Scientist: The target is a Secretin/TonB short N-terminal domain-containing protein from an unclassified Variovorax: MTGLSFANTRDFDVRSGELRPALDAFIAQSGVQLIYKMEDVKDLSTRGVKGKIAPDAALDKLLDGTRLHIRRGQDGAMVLIAAPAAKPIAMPAAADRKP

The starting design is an 82-residue minibinder: NNSEARMNAFLRRIATEILDMIDELRKIGKGGRRLYREIRRTIDEFRRYIRKNLKGKFRRLRRIYKAIANILLDIVDEIMAA

Here is the predicted structure of the unmutated complex.
């Protein structure tokens, strides 16, 4: 494959509501392989996302306000991690990756 | 296709089971060295399965789940290093 283009944006139309169905829609609209525990998402909500944007940005917006963080790999691999918010300040200098 | 979807569902289940183990390690912390070794062994077995069994029509899944396995390994190692 030549020329991985900067048109790596996709059209997203993910409704607000429960996060789990929104993640299913995100996966369908992006082709990203997203791994997460059901337990981490089942009780969460999202404001949705709409527009022509990169999959990374769309997922960030879907997760806004949650304790879920994205770990990204090659080839569209993504894993959602529930932040260890119970112990976020063990290393103050390294803790700024979480608001 | 049904074959790829079923393989993906299987691989996804394995990956989420590894995440469950990682979550348990996070609760125990650095005292969980036995669990840490078990998780690493499980990830190595997952990597081996991916390399040996996801060929041909599953080439896309092989690339993706190789990357997922690498992410999981990084996460578990970060827990023990922190």
């Amino acid at each position: 494959m030549t020329g991985l283009s900067f048109a790596n944006t996709r059209d997203f139309d993910v409704r607000s509501g429960e996060l789990r169905p929104a993640l299913d829609a995100f996966i369908a609209q992006s082709g990203v392989q997203l791994i997460y525990k059901m337990e981490d998402v089942k009780d969460l909500s999202t404001r949705g996302v709409k527009g022509k944007i990169a999959p990374d940005a769309a997922l960030d917006k879907l997760l806004d306000g949650t304790r879920l963080h994205i770990r990204r790999g090659q080839d569209g691999a993504m894993v959602l991690i529930a932040a260890p918010a119970a112990k976020p300040i063990a290393m103050p200098a390294a803790a700024d990756r979480k608001p | 296709n049904n074959s790829e979807a079923r393989m993906n569902a299987f691989l996804r289940r394995i990956a989420t089971e590894i995440l469950d183990m990682i979550d348990e390690l996070r609760k125990i912390g650095k005292g969980g060295r036995r669990l840490y070794r078990e998780i690493r062994r499980t990830i190595d077995e997952f990597r081996r399965y991916i390399r040996k069994n996801l060929k041909g029509k599953f080439r896309r899944l092989r690339r993706i789940y190789k990357a997922i396995a690498n992410i999981l390994l990084d996460i578990v190692d970060e827990i023990m290093a922190a």

How does it sit?

Colleague: All structures and outcomes here are computed, not measured. Binder helices 1 and 3 lie against the target's strands. On helix 1, N8 and R12 hydrogen-bond to target Q33 and the L34 backbone, A15 and L19 rest on I35, and D20 and D23 pair with K37. On helix 3, I68, I71 and I75 cover target I35, A77, V79 and I81, flanked by salt bridges to D75 and R71.

Scientist: Take N8H+I71F. N8 bonds to target Q33, and I71 lies across target R71, R72, G73, A77 and V79. Is predicted binding better, worse or the same?

Colleague: Far worse, with no reliable binding arrangement. The phenylalanine ring may be too bulky there, though histidine could also disrupt the Q33 bond.

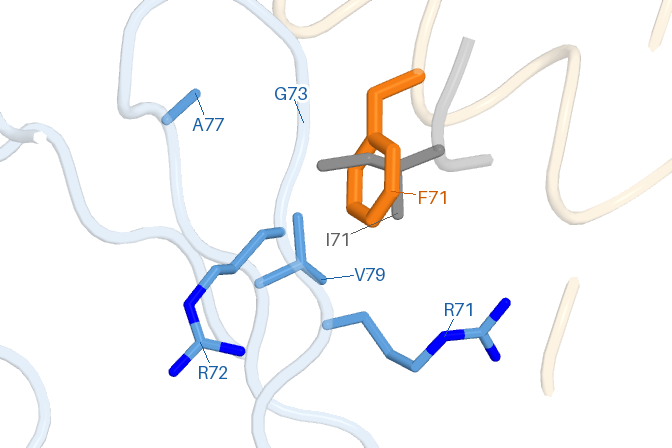
I71F beside target R71, G73 and V79, with the old side chain gray, the new one orange and target residues blue. These views use one predicted model apiece and draw its polar contacts as dashes; a bond that most other predictions lack is treated as absent in the text.

Scientist: A15 rests on target I35, and L72 grazes target V79. Does A15K+L72Y enhance predicted binding?

Colleague: No, it is greatly diminished, and the mutant finds no convincing placement. Lysine plausibly forces a long, charged side chain into a tight hydrophobic spot.

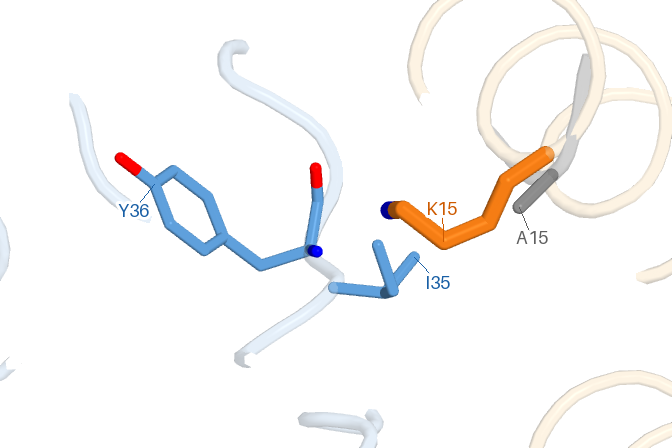
A15K laid onto the earlier pose, with target I35 and Y36.

Scientist: R12 contacts target I35 and the L34 backbone. D23 pairs with target K37 but sits near acidic E39. Is predicted binding diminished by R12M+D23W?

Colleague: Yes, severely. M12 still touches I35 and W23 leans on K37, but the backbone bond, the salt bridge and N8's bond to Q33 disappear. Nonpolar contact apparently cannot compensate.

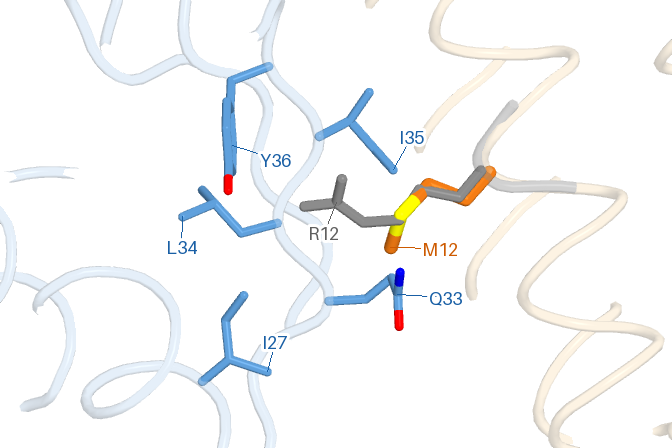
R12M with target Q33, L34 and I35.

Scientist: R60 only brushes target G31, as L72 does V79. Does R60K+L72A favour or disfavour binding?

Colleague: It is predicted to disfavour it. Neither new residue keeps steady contact, and binder A15 and L19 lose target I35. Even light contacts may help seat the helices.

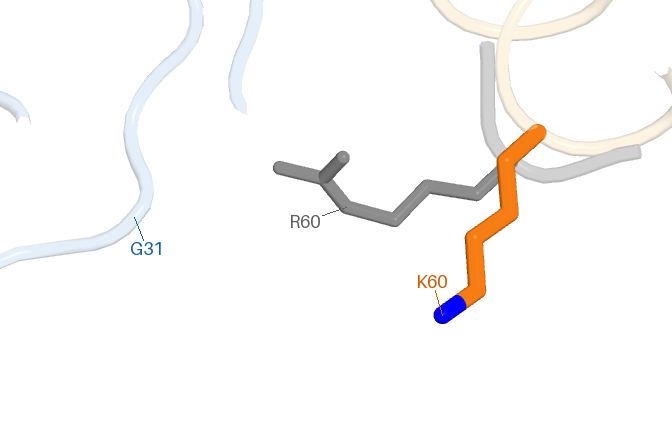
R60K near target G31.

Scientist: Y65 lies on target Q33 and I35, and A67 on target Q74. What consequence does Y65F+A67K have?

Colleague: Modelled binding becomes weaker. F65 keeps only Q33. K67 forms a salt bridge with target D75 while binder R63 loses its own, so the pairing seems merely to change hands.

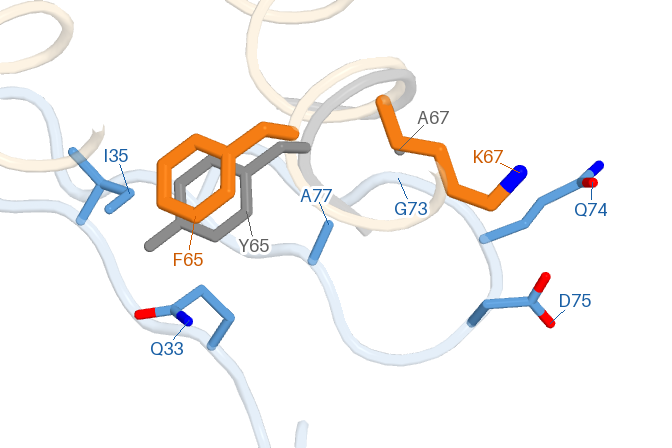
Y65F+A67K with target Q33, I35, Q74 and D75.

Scientist: R12 bonds to the target's L34 backbone, and I68 covers target Q33, I35 and A77. Verdict on R12M+I68Y?

Colleague: Highly detrimental, by prediction. Y68 bonds to the Q33 and L34 backbone and reaches M78 and V79, but M12 gives up the arginine's bond. Both mutants carrying R12M fare badly, which casts suspicion on it without isolating it.

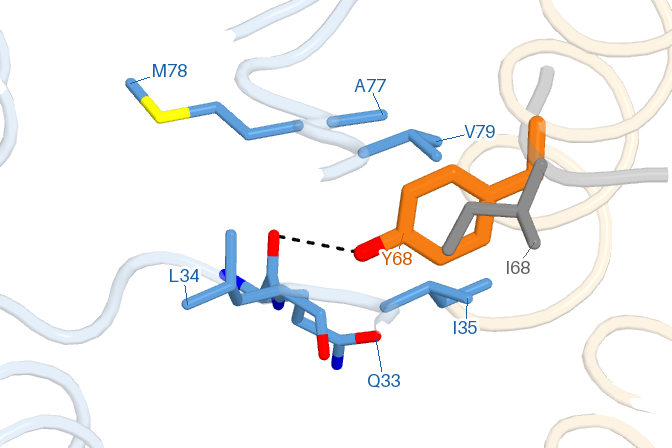
I68Y with target Q33, L34, M78 and V79.

Scientist: I71 spans target R71 to G73, A77 and V79, which L72 skims. Is I71L+L72F predicted to be better, worse or the same?

Colleague: Worse. F72 settles on V79, but L71 loses G73 and A77. Isoleucine's branching probably suits this surface better than leucine's.

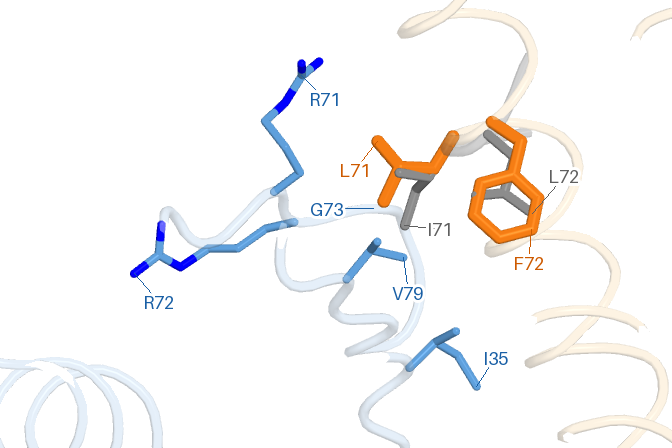
I71L+L72F with target R71, G73 and V79, the old binder laid onto the new pose.

Scientist: L19 touches target I35, Y36, K37 and V79, while R63 pairs with target D75. Does L19W+R63Y enhance computed binding?

Colleague: No, it falls sharply, leaving no dependable pose. Tryptophan may overfill leucine's site, and tyrosine cannot form the salt bridge.

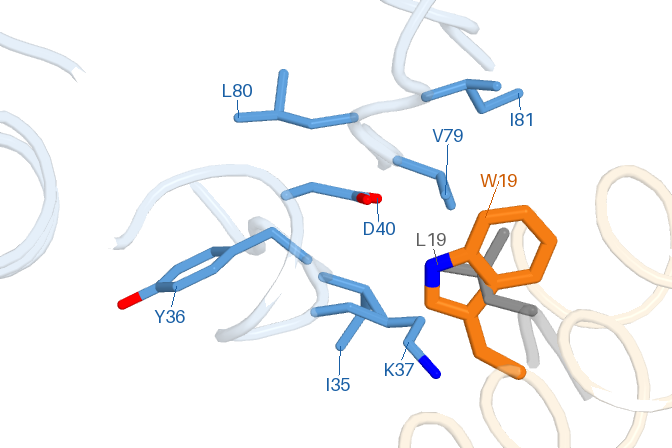
L19W with target I35, Y36, K37 and V79.

Scientist: D23 sits by target K37 and E39, and I64 against target Q33 and D75. Is predicted binding diminished by D23S+I64Q?

Colleague: No, it is enhanced, and this mutant becomes the reference. S23 hydrogen-bonds to K37 without putting a negative charge near E39. Q64 bonds to Q33 and the G31 backbone, probably suiting that polar edge. Either replacement could be responsible.

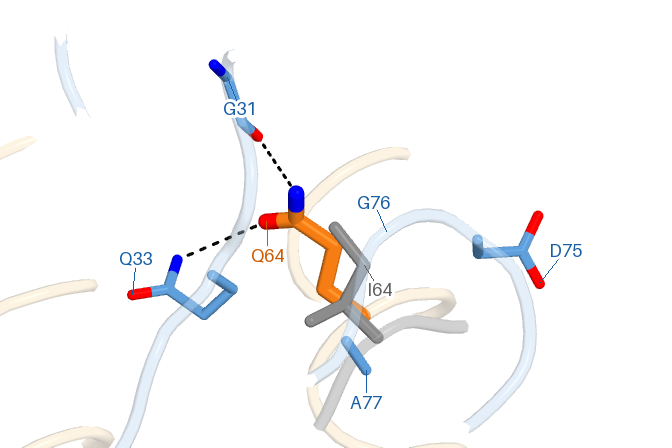
I64Q with target G31, Q33 and D75.

Scientist: T16 grazes target I35 and Y36, and I71 still lies over target G73, A77 and V79. Does T16W+I71E favour or disfavour predicted binding?

Colleague: It strongly disfavours it, and no credible complex emerges. Burying glutamate on that largely nonpolar patch is likely costly, despite nearby arginines, and tryptophan may add crowding.

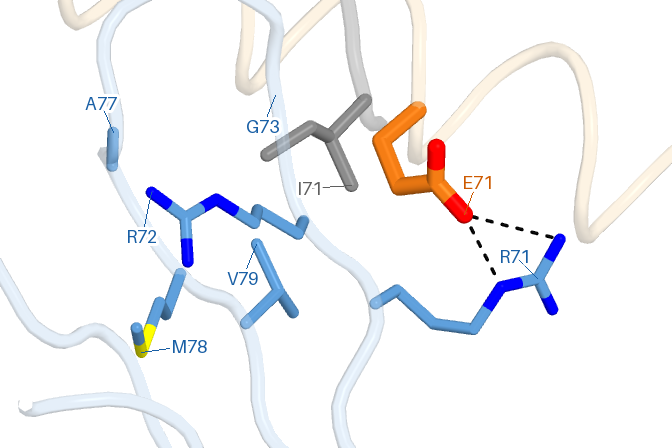
I71E with target R71, R72, A77 and V79.

Scientist: In the reference, D20 now hardly reaches target K37, and Y65 hydrogen-bonds to target Q33. What follows from D20S+Y65M?

Colleague: Predicted binding becomes stronger, making this the new reference. S20 stays marginal. M65 touches Q33 without the bond, and binder R12 and I68 gain contact with Q33. Flexible methionine may let its neighbours settle, though removing D20's charge could matter too.

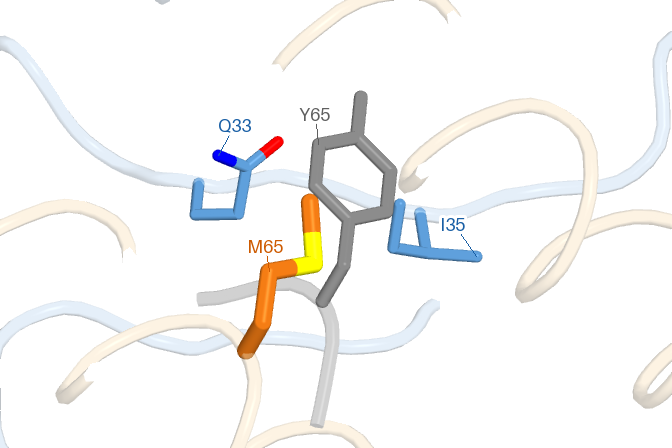
Y65M with target Q33 and I35.

Scientist: L19 covers target I35 to K37 and V79, and I75 meets target R71 and I81. Verdict on L19P+I75L?

Colleague: Predicted to be very detrimental, with no trustworthy placement. Proline probably distorts helix 1 while removing leucine's packing, which obscures any effect of I75L.

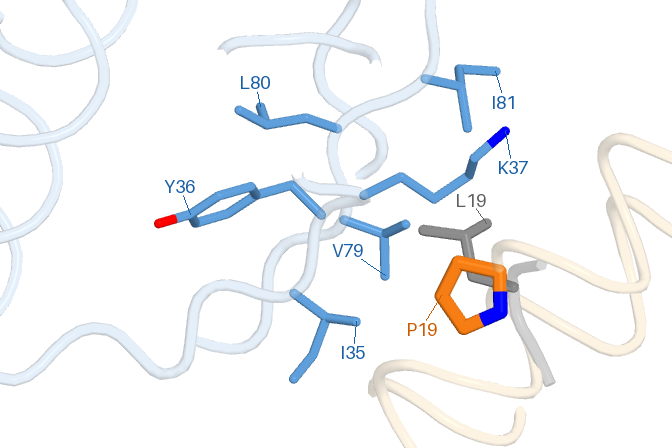
L19P laid onto the earlier pose, with target I35, Y36, K37 and V79.

Scientist: E17 has no lasting target contact, and E78 pairs with target R71. Is E17D+E78M better, worse or the same?

Colleague: About the same in predicted binding, so the reference stays. D17 remains out of contact and M78 only brushes R71. That salt bridge appears dispensable, perhaps because it is peripheral.

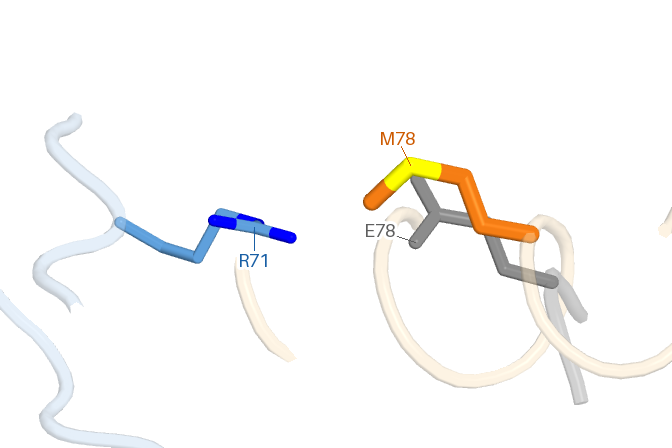
E78M with target R71.

Scientist: Q64 bonds to target G31 and Q33, and I71 fills the patch around target G73, M78 and V79. Does Q64S+I71Y enhance predicted binding?

Colleague: No, it drops steeply, with no well-defined pose. Serine may be too short for glutamine's bonds, and tyrosine, like phenylalanine, too large for position 71.

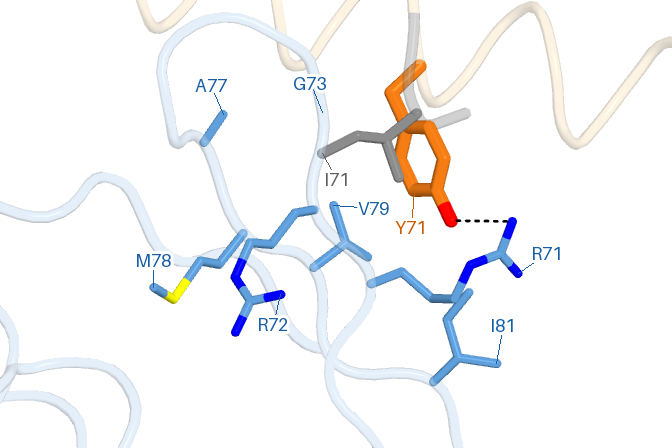
I71Y with target R71, G73, M78 and V79.

Scientist: L72 now rests on target V79, and I75 on target R71 and I81. Is predicted binding diminished by L72Y+I75M?

Colleague: No, it is essentially unchanged, and the reference stands. Y72 keeps V79, and M75 keeps I81 but loses R71. Since tyrosine is tolerated here, A15K looks the likelier problem in A15K+L72Y.

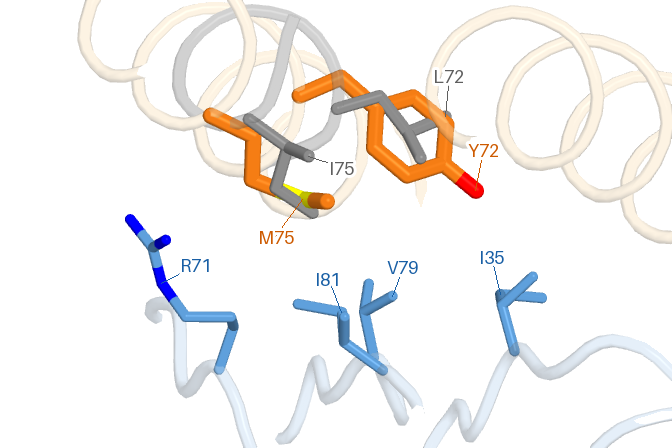
L72Y+I75M with target R71, V79 and I81.

Scientist: A15 sits on target I35, and A67 on target Q74. Does A15Y+A67V favour or disfavour binding?

Colleague: It is predicted to disfavour it. V67 adds G73 and A77, but Y15 scarcely touches I35, and binder I71 loses A77. The larger side chains probably shift the helices.

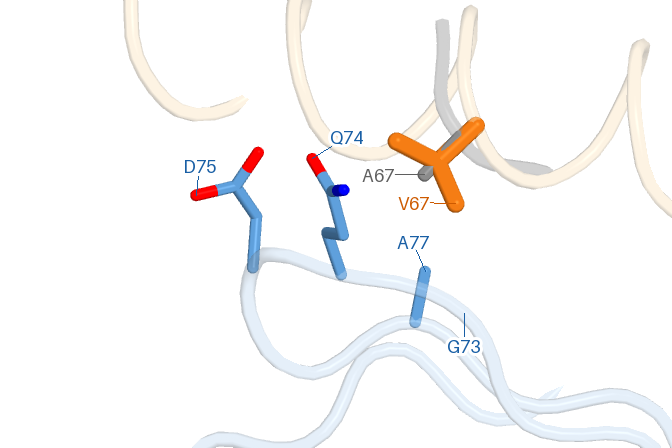
A67V with target G73, Q74 and A77.

Scientist: Which design is best overall?

Colleague: The one carrying D20S+D23S+I64Q+Y65M, with a confidently modelled interface and far better predicted binding than the start: NNSEARMNAFLRRIATEILSMISELRKIGKGGRRLYREIRRTIDEFRRYIRKNLKGKFRRLRRQMKAIANILLDIVDEIMAA

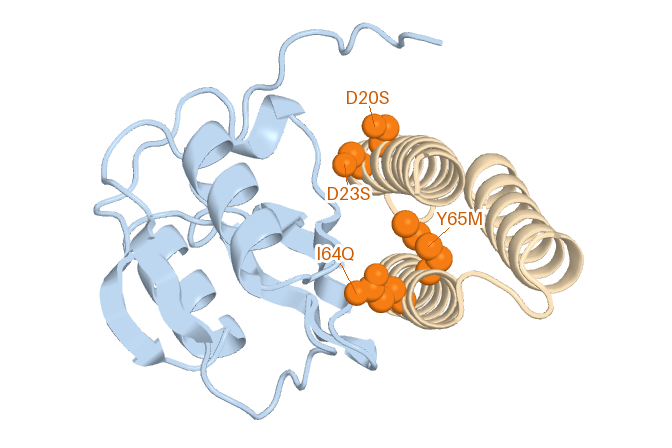
The final complex, with the target pale blue, the binder pale orange and the changed side chains as orange spheres.

Scientist: So what does this target want?

Colleague: The predictions favour a snug aliphatic core, with binder A15, L19, I68 and I71 over target I35, A77 and V79. Around it they favour hydrogen bonds: N8, R12 and Q64 to the target's G31 to L34 stretch, and S23 to K37. Serine at 20 and methionine at 65 do well together, while 72, 75 and 78 allow some variation.

They argue against rings or charge at 71, bulk at 15, tryptophan or proline at 19, removing R12 and trimming 72 to alanine. Every mutant pairs two replacements, so these individual preferences remain inferences.